Shaping a nanobody against an Mlp-like protein

Our starting design is a nanobody that sits against helices and neighbouring loops of the Mlp-like protein from Thalictrum thalictroides. Every structure here is modelled, so read each effect on binding as a prediction, not a measurement.

Target: MAAAESNKLDIATDVKCPPHKFYEMLKYTLHHLPLAFPETFKTTEILEGDGESVGTIRLWTYVLPGTTEVLSCKEKVEVIDDENMWIVCKVLEGDLLDQYQHFQIKIHVIPQNEGCSVKWTVEYGKCSEGISDPHHYLDLFVMNNNKLDAYIASKA

Starting design: QVQLVESGGGLVRPGGSLRLSCAASGSIISIYSMGWYRQAPGKQRELVARINGDGLINYADSVKGRFTISRDNAKNAVYLQMNSLKPEDTAVYYCNAEKIGKPPRDYWGQGTQVTVSS

In silico complex, binder last:
Amino acid sequence: MAAAESNKLDIATDVKCPPHKFYEMLKYTLHHLPLAFPETFKTTEILEGDGESVGTIRLWTYVLPGTTEVLSCKEKVEVIDDENMWIVCKVLEGDLLDQYQHFQIKIHVIPQNEGCSVKWTVEYGKCSEGISDPHHYLDLFVMNNNKLDAYIASKA
Amino acid sequence: QVQLVESGGGLVRPGGSLRLSCAASGSIISIYSMGWYRQAPGKQRELVARINGDGLINYADSVKGRFTISRDNAKNAVYLQMNSLKPEDTAVYYCNAEKIGKPPRDYWGQGTQVTVSS
């Protein structure tokens, strides 16, 4: 079988929150992430669906950490696997598609003896040879995990 | 626009050390990250090390423990200290600066050759 032409990167963060609770926060990320990380996630909007189930299309506006430019992203929830605690979203439109031909995000909550490991994986293609890999989005995903973990702890 | 000026490449024997330097000038306030990529003949350009505006550092697994990235905020420069060099580190090393915004942009230096051979 020929290798796929898309690129893949991932990063994982160990968090203190129990896996099922963290997973629930990710499923309802429209509500929780703007509260946990307001310096980055500015607005959210449900464009189609209920905001939480497979087939939902939602629009985010955000500012990447360390920057001032307001960006937007329209994404579709493609997969929710409650049994294995992972979610797949596909970017349909947005500023990041100026750099990447396609961009798909998988979030996997992996139980540990204490807390969980939260792994974010991107599958992407570059628009041109000079485009760097999306490490700036991996940076954001690490911060998402840490901000959500702290947010959950503050609600205990 | 952002201009990147690299220095420090050369020929070195296995086990040796080199220090690469890259200084950024021009419209530098919007730079999100700086770092080093490398490309060997016939291979894709790969990340070696990067540092973002918050100080988060990433290394390629193949260089962890041997290479150290650092920066000088006053000079808008990043450095790559390369120790315990191996023949497989032979490549052209490129400085990269990433501006995030509309439009997003990557800036690349001209590259500096690092050759590790006996």

Numbering runs sequentially along each chain, without an antibody scheme. The binder's Y32 in CDR1 and its R50, N52 and L56 in CDR2 gather around target D139, which lies in a helix with H135 and H136. CDR3 reaches the target's loops around T67 and S132, and its helical D95 and Q99. This is our first working design.

Should N52→F + N58→S + D106→R go into affinity maturation? Binder N52 hydrogen-bonds to target D139, framework N58 grazes it, and D106 in CDR3 hydrogen-bonds to target S132. No; predicted binding falls. The variant has no reliable placement, though losing two polar partners is a plausible cause.

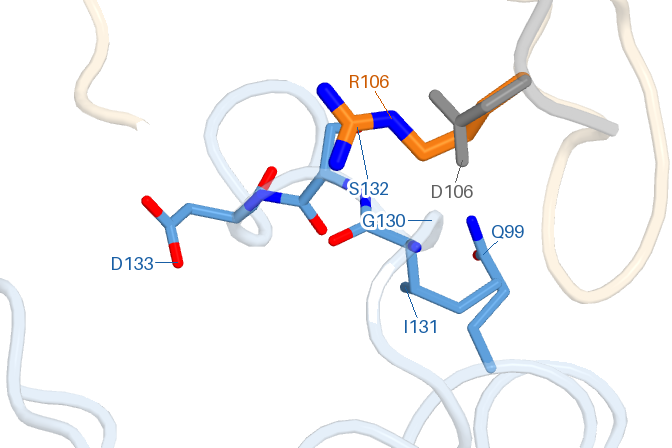
D106→R near target Q99, G130 and S132, with the old side chain gray, the new one orange and target residues blue. In every panel, a dashed line is a polar contact in that particular model; the text follows the consensus of the predictions, so the two can differ.

True or false: would Y32→H + G101→A boost affinity? Binder Y32 rests on target H136 and hydrogen-bonds to D139, while G101 in CDR3 brushes target E69. False; computed affinity drops, and the pose is uncertain. Histidine may be too short to replace the tyrosine hydroxyl.

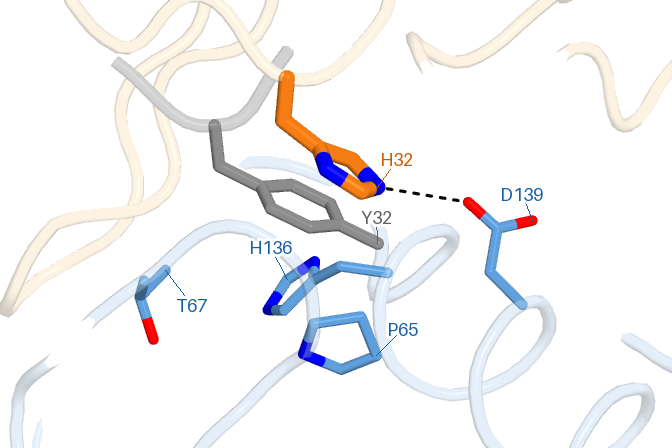
Y32→H beside target T67, H136 and D139.

What verdict would you give Y32→T + R50→E + N52→D? All three original residues engage target D139, with R50 forming a salt bridge and also lying against target H135. Unfavourable; predicted binding goes down. No dependable pose emerges, but two new carboxylates probably repel that aspartate.

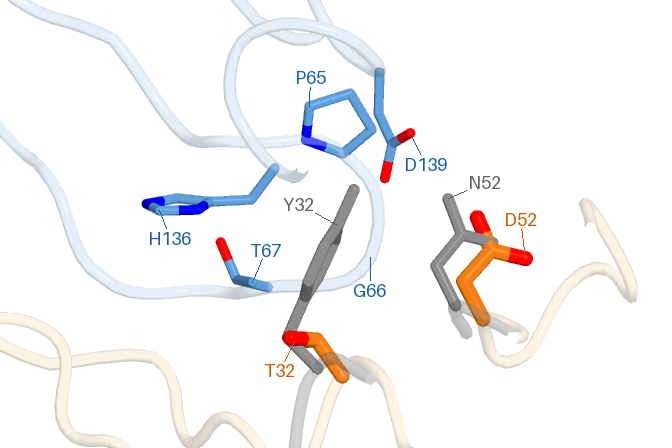
Y32→T + N52→D near target T67, H136 and D139.

Could Y32→R + D106→N weaken the interaction? This step replaces hydrogen-bond partners of target D139 and S132. Yes, the prediction is weaker, with no trustworthy pose to explain why. Offering arginine to an acidic patch is apparently not enough.

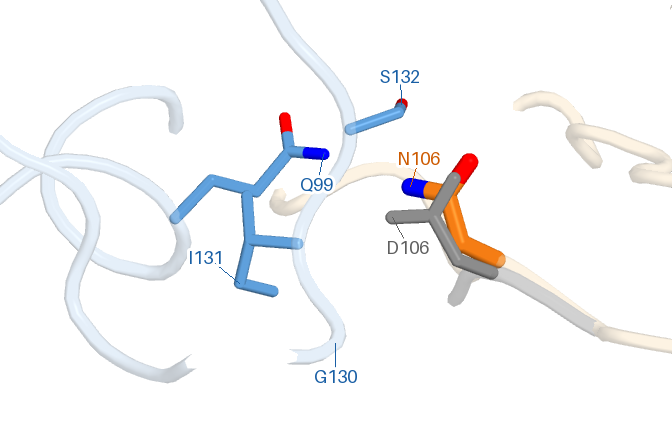
D106→N near target Q99, G130 and S132.

Suppose we introduce K102→R + D106→S: what happens to binding? In CDR3, K102 salt-bridges target D95, touches L71 and bonds to the V70 backbone, while binder D106 holds target S132. Predicted binding decreases, and the placement is unresolved. Arginine keeps the charge but may fit poorly. The start remains our working design.

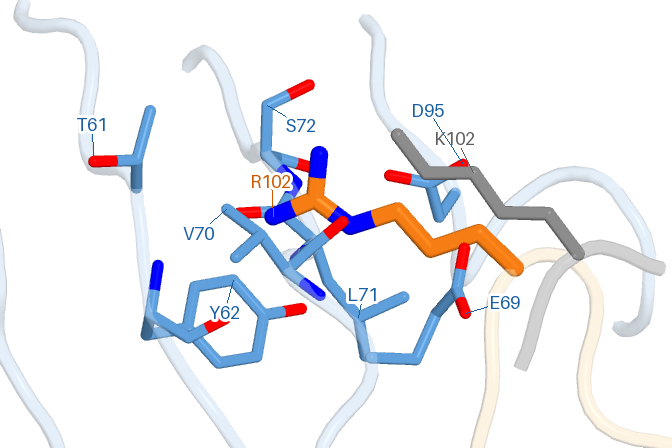
K102→R among target V70, L71 and D95.

Is I100→V + P104→S + R105→L, all in CDR3, an upgrade or a downgrade? I100 nestles against target L64, T67 and H136, P104 meets target Q99, and R105 has no stable partner. A large predicted upgrade, which becomes the working design. V100 keeps the same neighbours, the S104 backbone hydrogen-bonds to target Q99, and L105 stays free. Replacing proline frees a backbone NH, which may help, though we cannot credit one substitution. Target D139 gains a bond from binder N58 and loses the one from Y32.

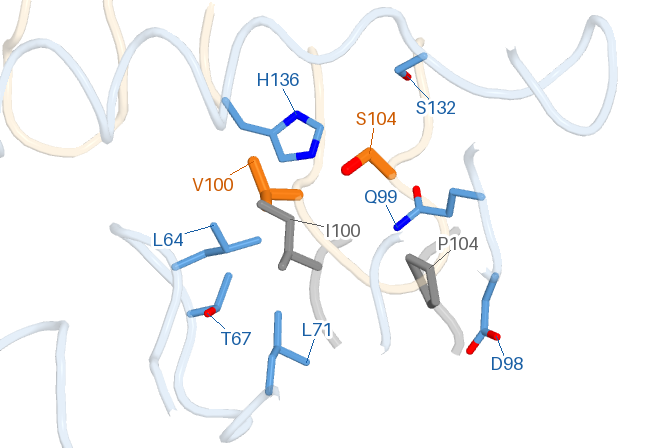
I100→V + P104→S against target L64, T67, Q99 and H136.

Should we take R50→G + S104→G forward? R50 supplies the salt bridge to target D139, and S104 the backbone bond to target Q99. No; predicted binding falls sharply, without a convincing pose. Glycine removes the charge pairing and may leave both loops too flexible.

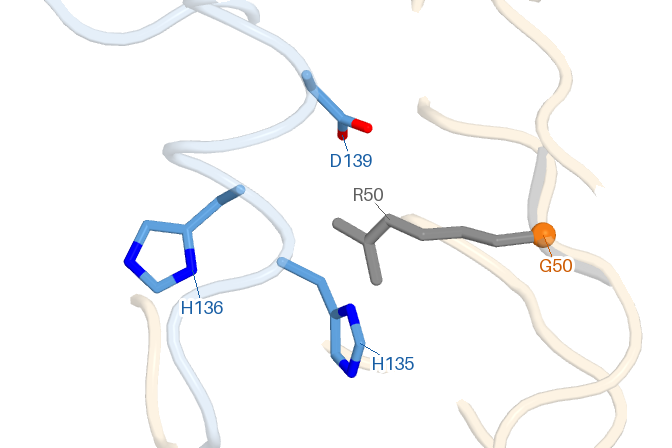
R50→G beside target H135, H136 and D139.

True or false: would P103→I + D106→S raise affinity? In CDR3, P103 leans on target Q99, and D106 bonds to target S132. True; modelled affinity rises, and we keep both. I103 still meets Q99, while S106 touches S132 and pairs backbone to backbone with target G130. Binder framework Y37 gains a bond to target H135. The loop may settle more snugly. Since D106→S also appears in a losing step, its companions seem to matter.

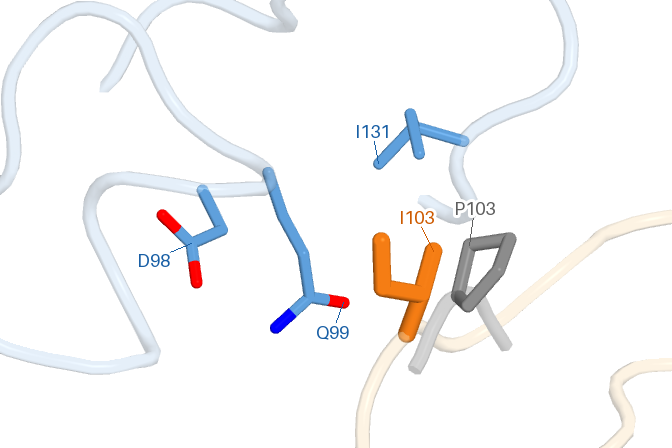
P103→I near target D98, Q99 and I131.

How would you judge R50→Y + S104→V? R50 pairs with target D139, and S104 now hydrogen-bonds to target Q99 and S132 through its backbone, and also to H136. Unfavourable; computed binding declines. The pose shifts: Y50 offers D139 only a neutral hydrogen bond, V104 keeps packing without serine's bonds, and binder K102 loses its salt bridge to target D95. New packing probably cannot repay those polar losses.

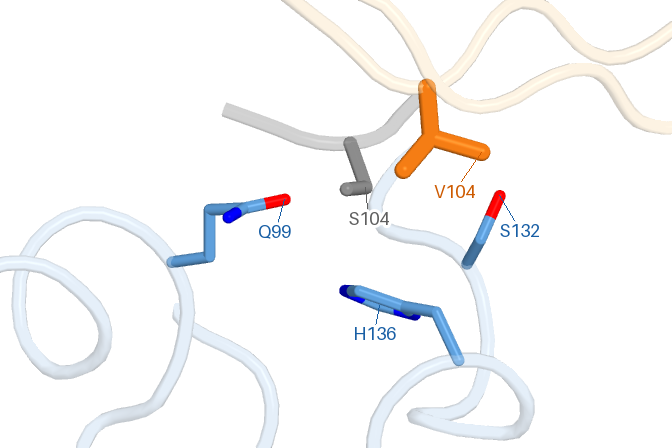
S104→V among target Q99, S132 and H136.

Could G53→N + K99→I weaken the interaction? These positions, in CDR2 and CDR3, have no lasting target contact. Unlikely; binding is predicted to strengthen, and both join the working design. Neither new residue engages the target, but binder Y32 regains its hold on target H136 and D139. The effect may be indirect, through loop shape.

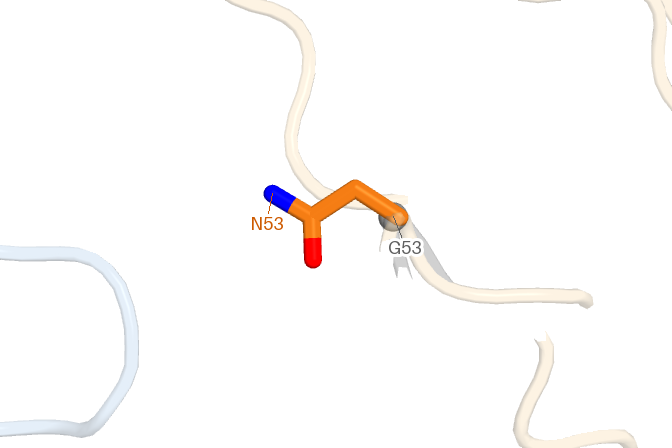
G53→N, with no target residue near enough to draw.

What happens if we introduce S104→Y + L105→S? S104 hydrogen-bonds to target H136, while L105 skims target G130, I131 and S132. Predicted binding decreases steeply. Y104 keeps the backbone bonds and reaches target L64 and P65, and S105 remains peripheral. However, target H136 loses both that hydrogen bond and its packing with binder V100, suggesting that the ring crowds this site.

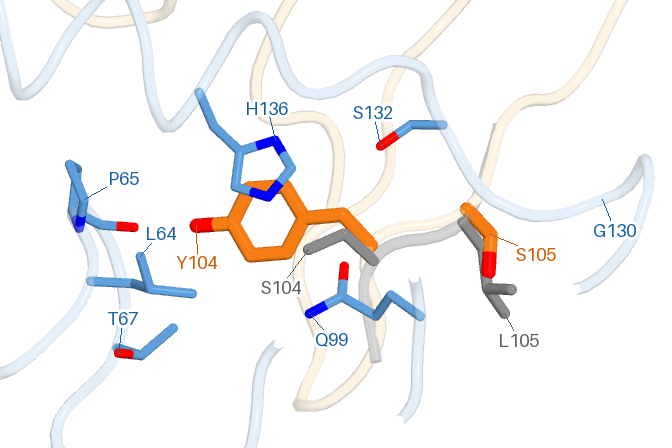
S104→Y + L105→S near target L64, P65, S132 and H136.

Upgrade or downgrade: I28→T + N58→T? I28 in CDR1 makes no persistent contact, and N58 now only grazes target I11 and D139. A large predicted downgrade. T58 settles against I11, while binder Y32 lets go of target H136 and D139. An earlier gain survives that same loss, so the contacts do not fully explain this drop.

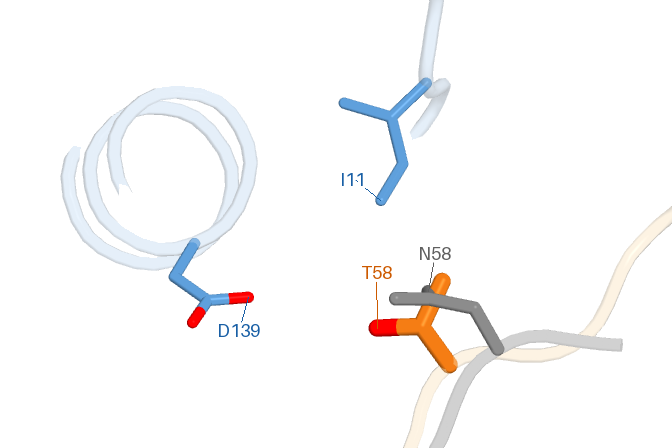
N58→T beside target I11 and D139.

Does Y32→R + N52→G + N58→R belong in affinity maturation? Y32 and N52 hydrogen-bond to target D139, with N58 at its fringe. No; expected binding is far weaker. R32 meets target G66, R58 meets target L138, and G52 holds nothing. Neither arginine pairs with D139, so the lost bonds probably go uncompensated.

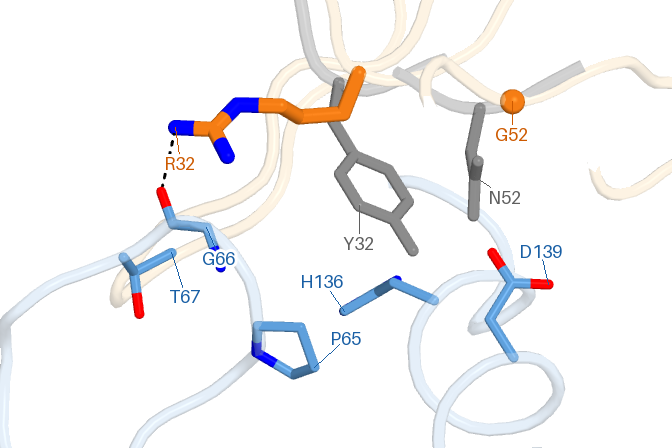
Y32→R + N52→G near target G66, H136 and D139.

True or false: would I103→P + L105→R + S106→V improve affinity? I103 rests on target D98 and Q99, L105 skirts the target's G130 loop, and S106 bonds to that loop's backbone. False; predicted affinity goes down. P103 retains only D98, R105 has no steady partner, and V106 touches target S132 without the G130 bond. CDR3 appears less well seated.

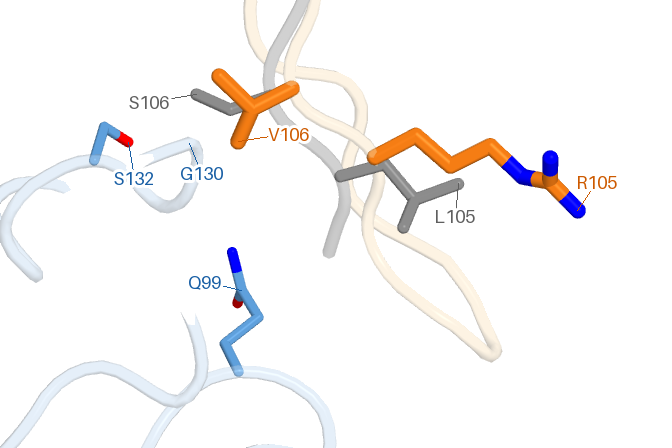
S106→V + L105→R near target Q99, G130 and S132.

What is your verdict on S33→A + D54→V? These residues, in CDR1 and CDR2, have no regular target partner. Favourable; predicted binding goes up, and we keep both. A33 stays out of contact and V54 only brushes target G66, but binder N53 now bonds to the G66 backbone and Y32 reaches target T67. A better fit to this loop may outweigh binder E98 releasing target S132 and H136.

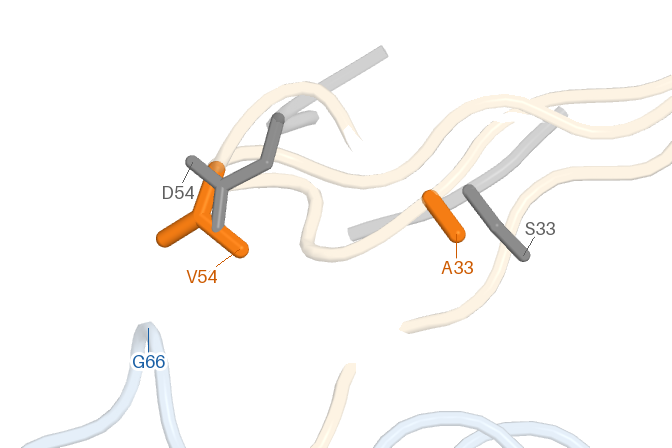
D54→V + S33→A with target G66.

This working design is the best overall, predicted to bind far better than the start. It carries S33→A + G53→N + D54→V + K99→I + I100→V + P103→I + P104→S + R105→L + D106→S.

Final design: QVQLVESGGGLVRPGGSLRLSCAASGSIISIYAMGWYRQAPGKQRELVARINNVGLINYADSVKGRFTISRDNAKNAVYLQMNSLKPEDTAVYYCNAEIVGKISLSYWGQGTQVTVSS

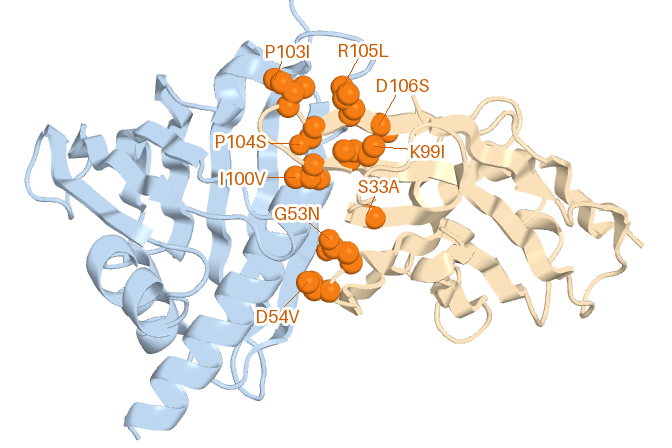
The final complex, with the target pale blue, the binder pale orange and side chains that differ from the start as orange spheres.

So what does this target want? Around its H135, H136 and D139, the predictions favour a binder with aromatic, hydrogen-bonding Y32, positively charged R50 and polar N52, supported by Y37. In CDR3 they favour compact, hydrophobic V100, K102 paired with target D95, I103 against target D98, and small serines at 104 and 106, whose backbones bond to target Q99, S132 and G130. Binder N53 adds a hold on the target's G66 loop.

They disfavour stripping target D139 of its partners, placing acids beside it, and putting bulk at binder position 104. Because every step combines substitutions, these preferences for individual positions remain inferences.